User: The target is a Pinibacter acyl-CoA thioesterase: MQEPVGDVYAHTIAVEANDIDELGHVNNIVYVRWVQEAAAAHWNYLADEETKRENAWVVVRHEIDYLSPALISDDVVAKTWVGESGGAKSVRYVDVCSATGKIFAKAKTTWCLLSAQNMRPKRIDEKMLAVLFKK

The starting nanobody, numbered sequentially, is: QVQLQESGGGLVQPGGSLRLSCAASGRISGGALMSWFRQAPGKEREFVAVAGRSGGRSFYADSVQGRFTVSRDDAKNTVYLQMNSLKPEDTAVYYCAIEVILGPRRSETYWGQGTQVTVSA

Modelled complex:
Amino acid sequence: MQEPVGDVYAHTIAVEANDIDELGHVNNIVYVRWVQEAAAAHWNYLADEETKRENAWVVVRHEIDYLSPALISDDVVAKTWVGESGGAKSVRYVDVCSATGKIFAKAKTTWCLLSAQNMRPKRIDEKMLAVLFKK
Amino acid sequence: QVQLQESGGGLVQPGGSLRLSCAASGRISGGALMSWFRQAPGKEREFVAVAGRSGGRSFYADSVQGRFTVSRDDAKNTVYLQMNSLKPEDTAVYYCAIEVILGPRRSETYWGQGTQVTVSA
Repeated sequence: MQEPVGDVYAHTIAVEANDIDELGHVNNIVYVRWVQEAAAAHWNYLADEETKRENAWVVVRHEIDYLSPALISDDVVAKTWVGESGGAKSVRYVDVCSATGKIFAKAKTTWCLLSAQNMRPKRIDEKMLAVLFKK
Repeated sequence: QVQLQESGGGLVQPGGSLRLSCAASGRISGGALMSWFRQAPGKEREFVAVAGRSGGRSFYADSVQGRFTVSRDDAKNTVYLQMNSLKPEDTAVYYCAIEVILGPRRSETYWGQGTQVTVSA
């Protein structure tokens, strides 16, 4: 049985000159920014304004495999989806790819749900699961 | 299961225009990436365009940049490819595609049946 996953969300990225390191490749730290930007874009798509006001997410772990360097000339898409979610934690996957499907990096990020009011961990309840796995 | 159906192909003279449509049936995410590919006789299937979401950028193969425009109507689960200034080199079967995530590290690409575009004097 495959673990349940949410629907994919595709986030297009403009590669900018400031993203390029001295070797002419996208700097590895930039992929972390793109991973978080894709997650934020997906969250903004999923959650209504009240849900965004009541909740915050913080990263507790990034696992990133760098598979092929992206270049300034690449058309970059971050494809993201939610995986296993329970307790206060939710796993998110991001594949950073070219528009043609070449994979630059694969990420698995563990996020922790916090109450925006006191910044303490809170349980992902059925209402939040419905938001994260919105069909 | 997602089913994709392309339409709008046909015979057109060089310099002409066609508009292709790809309608998706079944449950798809509004966030999914919808792409166009094409395959000419004797050639490998090649990327043509990918439609960005509302407010996001779309990407095009160099060979069609400036001549083709991709757009999407999420309410209708439909992506369009407006093809202008057509050339004989654009002759191909055009396919739309969507990637579906089936598990944490498993995906599958669904393809339409294709629509023939022929550019001939």

Advisor: Every structure and binding effect discussed here is computed rather than measured.

User: Does the nanobody's p.Ser54Pro + p.Arg57Lys variant lose affinity?

Advisor: Yes, predicted affinity falls sharply. Originally, Ser54 has no steady contact, while Arg57 meets target Ala14 and hydrogen-bonds through its backbone to target Thr12. The variant cannot be placed reliably, so contacts offer no explanation. The starting design remains the incumbent.

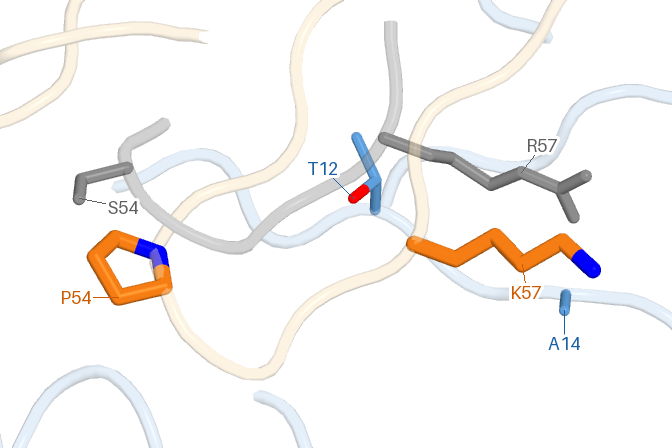
Substitutions p.Ser54Pro + p.Arg57Lys, old side chains gray and new orange, with target Thr12 and Ala14 in blue. In every panel, a dashed line is a polar contact in that particular model; the text goes by what most predictions agree on, which may be fewer bonds.

User: Say whether p.Arg27Phe + p.Phe59Thr raises binding.

Advisor: It doesn't; it lowers predicted binding. Position 27 loses target Lys135. Phe59 covers target Thr12, Asp75, Val76, Val77 and Ala99, whereas the smaller threonine reaches only Ala14 in a shifted pose. Lost packing plausibly hurts, and the incumbent stays.

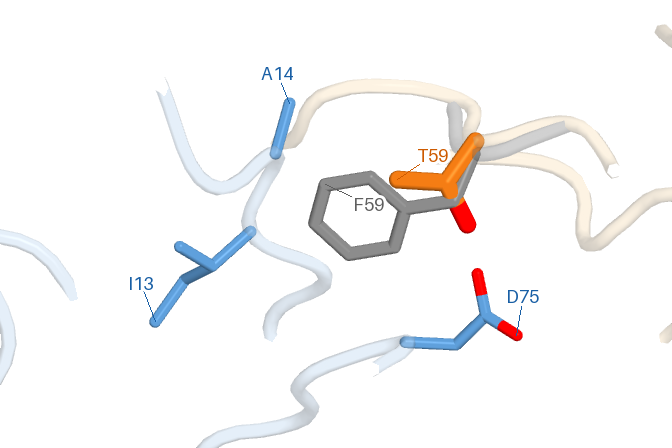
Substitution p.Phe59Thr with target Ile13, Ala14 and Asp75.

User: Predict the consequence of p.Arg53Thr + p.Ile101Leu for target engagement.

Advisor: Probably little change. As the pose shifts, position 53 trades a hydrogen bond with target Tyr9 for one with Ala10's backbone. Leu101 keeps target Val8 and exchanges Trp81 for Ala10 and Lys79. These trades may cancel, and neither substitution is kept.

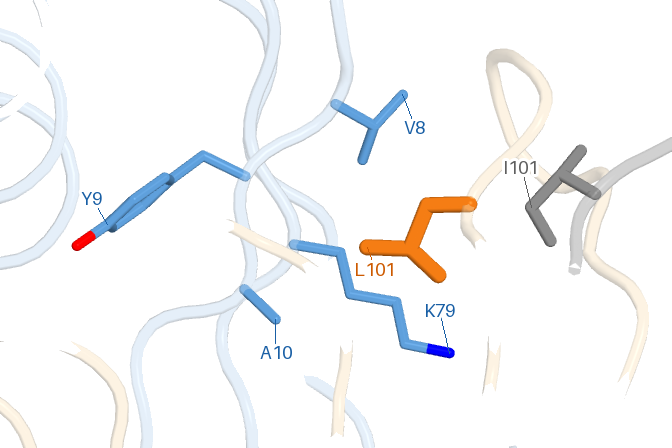
Substitution p.Ile101Leu with target Val8, Ala10 and Lys79.

User: Summarise the binding consequence of p.Gly30Arg + p.Arg57Lys + p.Phe59Leu.

Advisor: Enhanced predicted binding, giving a new incumbent. Where Gly30 only grazes target Tyr45, the long arginine in CDR1 lies against it and hydrogen-bonds to Lys135's backbone. Lys57 retains the backbone bond to target Thr12. With the pose shifted, Leu59 covers target Thr12, Ile13, Ala14 and Asp75. No substitution can be credited alone.

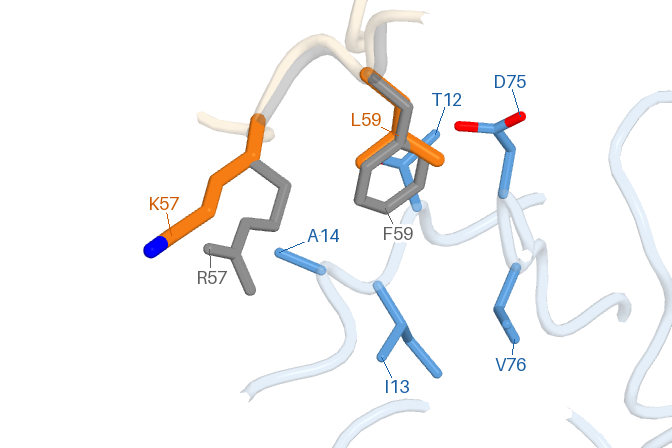
Substitutions p.Arg57Lys + p.Phe59Leu with target Thr12, Ile13, Ala14 and Asp75.

User: Is binding lost with p.Arg53Asn + p.Ser58Asn + p.Ile101Gly?

Advisor: No, a gain is predicted, and all three carry forward. Asn53 keeps target Tyr9 and adds a hydrogen bond to Ala10's backbone. Position 58 stays uninvolved, and Gly101 largely releases target Val8. Binder Gly31 and Ser54 gain backbone bonds to target Ala10 and Tyr9, respectively, suggesting a closer fit along that strand.

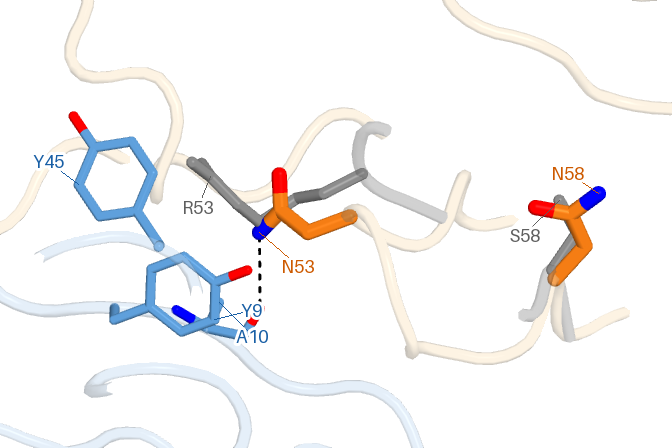
Substitutions p.Arg53Asn + p.Ser58Asn with target Tyr9, Ala10 and Tyr45.

User: Does the p.Ser54Pro + p.Gly103Ser variant lose affinity?

Advisor: No, it gains predicted affinity and becomes the incumbent. Pro54 keeps the backbone bond to target Tyr9 and adds packing against Tyr45, its ring perhaps steadying CDR2. Ser103, like the glycine, only brushes the target. Proline also features in the failed first round, so context appears to matter.

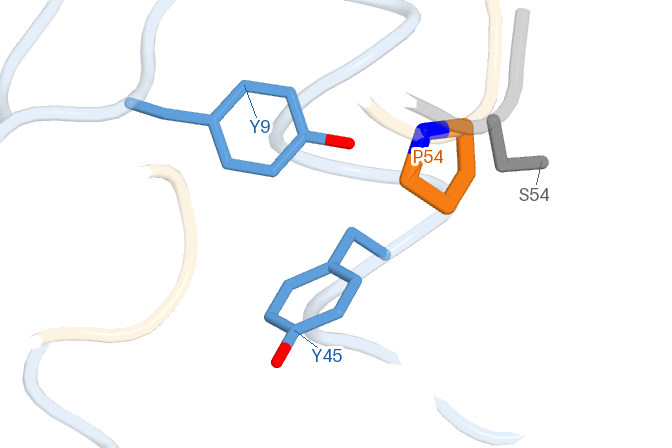
Substitution p.Ser54Pro with target Tyr9 and Tyr45.

User: Predict the consequence of p.Pro54Ser + p.Leu59Phe for engagement.

Advisor: Probably much weaker engagement, so the incumbent holds. Ser54 gives up the bond to target Tyr9 and the Tyr45 packing. Phe59 swaps target Ala14 for Val76, and binder Phe47 loses target Asp75 and Ala99. Either reversion could contribute.

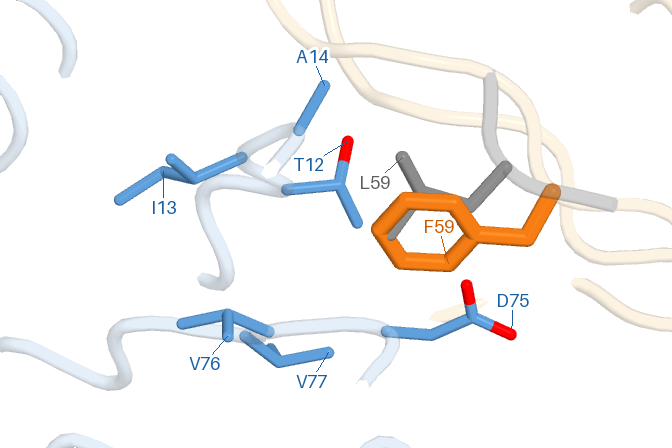
Substitution p.Leu59Phe with target Thr12 to Ala14 and Asp75 to Val77.

User: Summarise the binding consequence of p.Gly52Leu + p.Arg105Trp.

Advisor: Greatly reduced predicted binding, and both are dropped. In the incumbent, Gly52 skims target Thr12 and Arg105 has no stable partner. Leucine might crowd the strand, but the variant yields no trustworthy pose to show this.

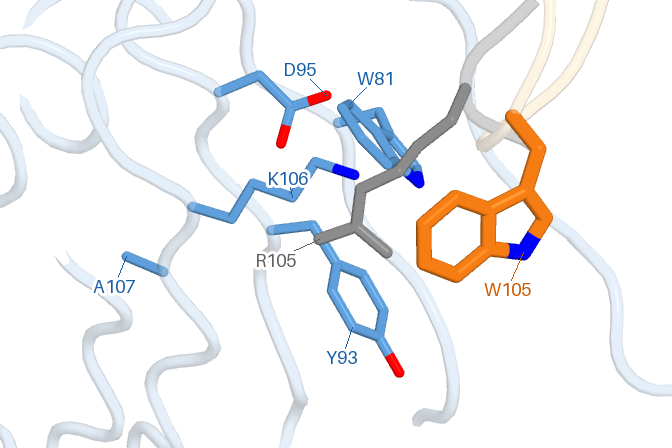
Substitution p.Arg105Trp, overlaid on the incumbent's pose, with target Trp81, Tyr93 and Asp95.

User: Is binding lost with p.Asn53Lys + p.Arg105Glu?

Advisor: Yes, predicted binding declines steeply, and the incumbent stands. Lys53 still meets target Tyr9 but loses the Ala10 bond, while binder Pro54 and Arg30 lose their bonds to target Tyr9 and Lys135. Position 105 has no steady contact either way, making position 53 the likelier cause.

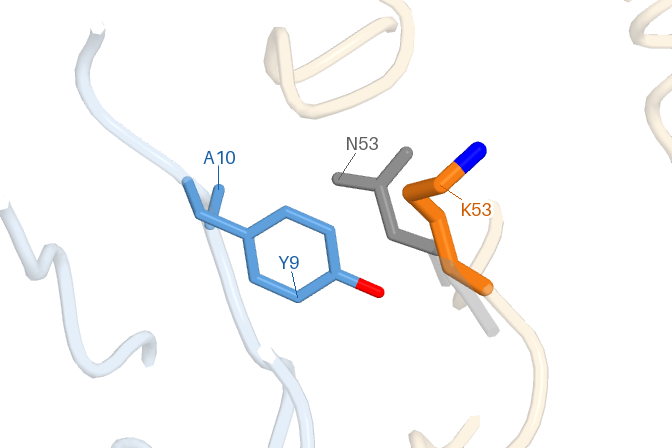
Substitution p.Asn53Lys with target Tyr9 and Ala10.

User: Does the p.Asn53Met + p.Gly101Trp variant lose affinity?

Advisor: No, predicted affinity is roughly preserved. Met53 forfeits the bond to target Ala10 but rests against Tyr9 and Tyr45. Trp101 turns a glancing contact into packing with target Val8 and Lys79. Added packing may offset the missing bond; the incumbent is unchanged.

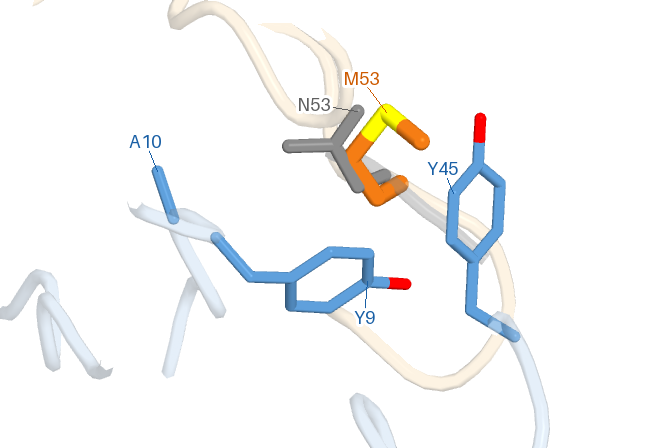
Substitution p.Asn53Met with target Tyr9, Ala10 and Tyr45.

User: Say whether p.Arg30Tyr + p.Gly31Tyr raises binding.

Advisor: It doesn't; modelled binding drops, and neither is kept. Position 30 leaves target Tyr45 and Lys135 for Asp7 and Val8. Tyr31 spreads over target Val8 to Ala10 and hydrogen-bonds to Lys79, but loses glycine's backbone pairing with Ala10. The new contacts apparently cannot replace the old.

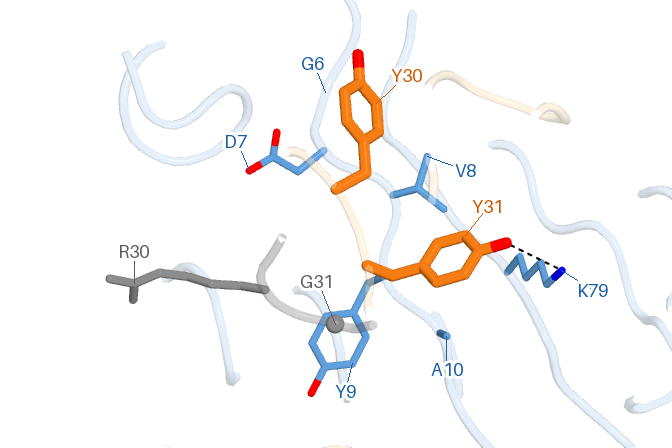
Substitutions p.Arg30Tyr + p.Gly31Tyr with target Asp7 to Ala10 and Lys79.

User: Predict the consequence of p.Leu33Ile + p.Pro54Gly for engagement.

Advisor: Probably far weaker engagement, leaving the incumbent in place. Ile33, branched nearer its backbone, keeps target Ala10 but loses Val77. Flexible Gly54 loses target Tyr45 and the Tyr9 bond. Both rounds removing this proline fare badly, though neither isolates it.

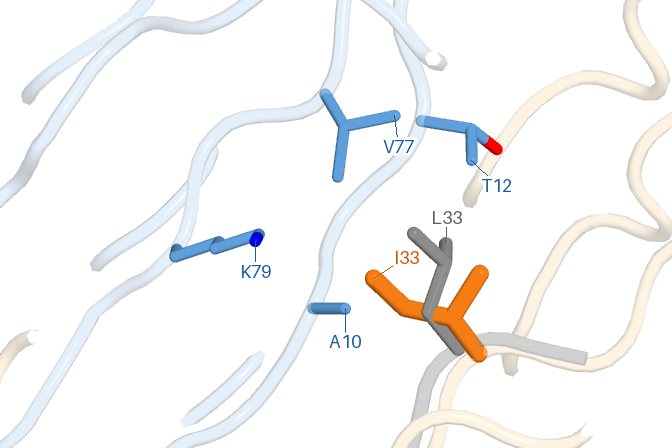
Substitution p.Leu33Ile with target Ala10 and Val77.

User: Summarise the binding consequence of p.Ala32Pro + p.Arg105Glu.

Advisor: Enhanced predicted binding, and both join the incumbent. Position 32 goes from no steady contact to grazing target Ala10, and position 105 remains unengaged, so direct contacts explain little. Binder Arg30 adds a backbone bond to target Asp7 and packing with Lys134. Proline may shape CDR1, though the charge reversal could also contribute.

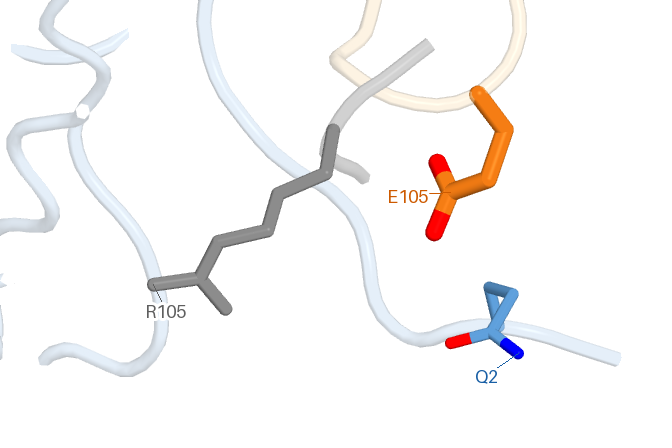
Substitution p.Arg105Glu with target Gln2.

User: Is binding lost with p.Gly52Asn + p.Glu99Tyr?

Advisor: Yes, predicted binding declines severely, and both are discarded. The nanobody docks differently, with position 52 moving from near target Thr12 onto Tyr9 and Ala10. Neutral Tyr99 contacts target Val8, Lys79, Trp81 and Asp95 but cannot form glutamate's salt bridge with Lys79, a plausible cost.

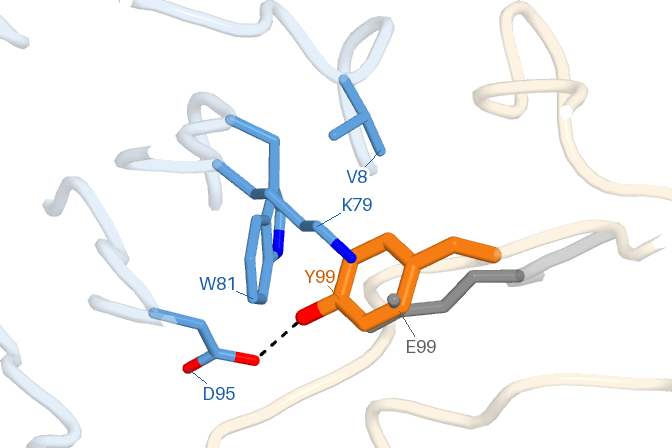
Substitution p.Glu99Tyr with target Val8, Lys79, Trp81 and Asp95.

User: Does the p.Ser29Val + p.Gly52His + p.Leu59Met variant lose affinity?

Advisor: Yes, a large loss is predicted, so the incumbent stays. Beforehand, Ser29 meets target Asp7, Gly52 skims Thr12, and Leu59 covers the patch around target Ile13. No dependable pose emerges afterwards, so crowding by histidine is only a guess.

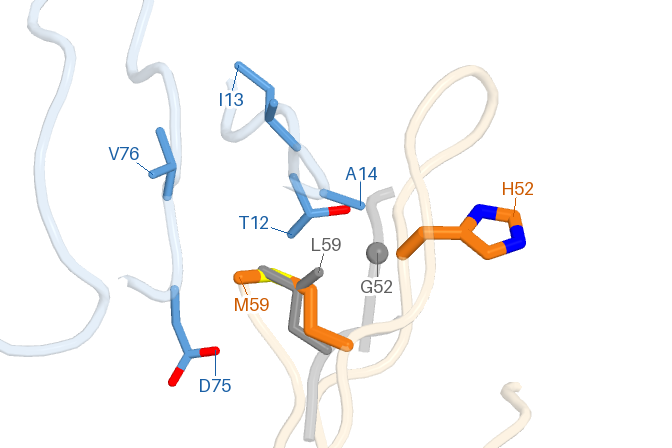
Substitutions p.Gly52His + p.Leu59Met with target Thr12, Ile13, Ala14 and Asp75.

User: Say whether p.Ser29Asn + p.Gly52Ser + p.Asn53Phe raises binding.

Advisor: It doesn't; it greatly lowers predicted binding, and none is retained. Asn29 and Ser52 add hydrogen bonds to target Val8 and Thr12, while Phe53 trades the target Ala10 bond for Tyr45 packing. Binder Pro54 loses both target tyrosines, perhaps displaced by its larger neighbours.

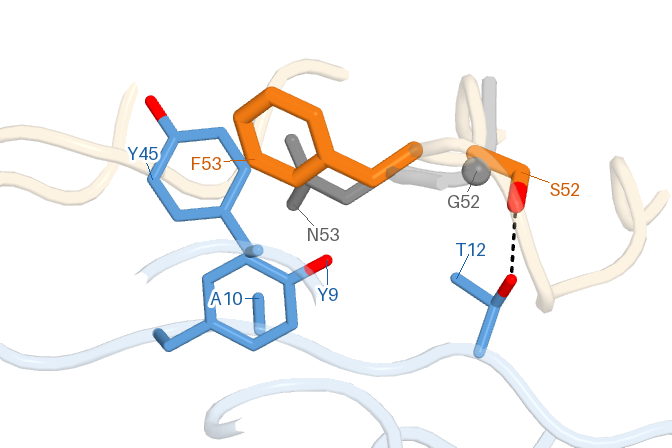
Substitutions p.Gly52Ser + p.Asn53Phe with target Tyr9, Ala10, Thr12 and Tyr45.

User: Predict the consequence of p.Gly101Lys + p.Leu102Arg for engagement.

Advisor: Probably much weaker engagement, so neither carries forward. Lys101 keeps the incumbent's backbone pairing with target Val8 and adds packing there. Arg102 replaces leucine's faint contacts with a salt bridge to target Asp7. These seemingly favorable CDR3 contacts do not explain the decline.

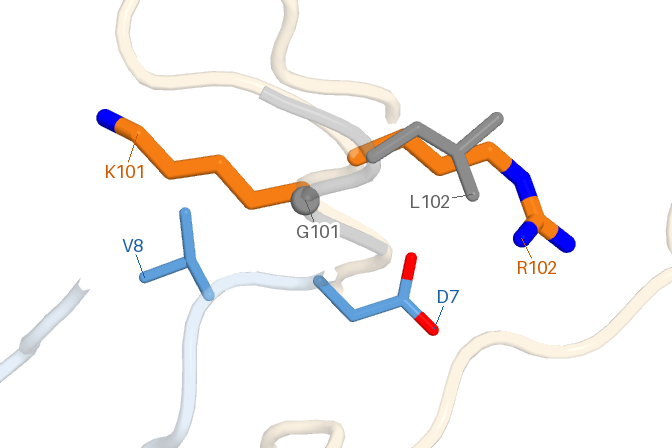
Substitutions p.Gly101Lys + p.Leu102Arg with target Asp7 and Val8.

User: Which design is best overall?

Advisor: The incumbent from round thirteen has a confidently modelled interface and is predicted to bind far better than the start: QVQLQESGGGLVQPGGSLRLSCAASGRISRGPLMSWFRQAPGKEREFVAVAGNPGGKNLYADSVQGRFTVSRDDAKNTVYLQMNSLKPEDTAVYYCAIEVGLSPERSETYWGQGTQVTVSA

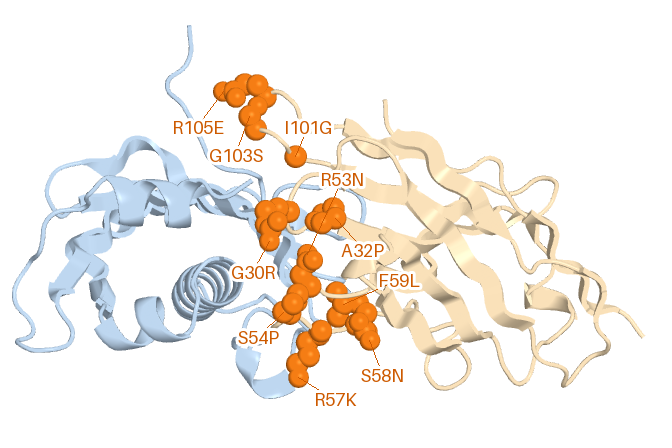
The final complex, target pale blue and binder pale orange, with side chains differing from the start as orange spheres.

User: What does this target want from a binder?

Advisor: The predictions favor backbone hydrogen bonds along target Val8 to Thr12, supplied by binder Gly31, Pro54, Lys57 and Gly101. Around target Tyr9 and Tyr45, they favor a long arginine at binder position 30, a rigid proline at 54 and a hydrogen-bonding asparagine at 53, where methionine is tolerated alongside Trp101. Binder Leu33 provides nonpolar packing against target Ala10 and Val77, binder Leu59 covers target Thr12 to Ala14, and the binder's acidic Glu99 pairs with target Lys79.

They disfavor replacing binder Gly52, putting tyrosines at 30 and 31, or adding positive charges at 101 and 102. Extra contacts alone do not ensure better predicted binding, and because every round combines substitutions, each single-position preference remains an inference.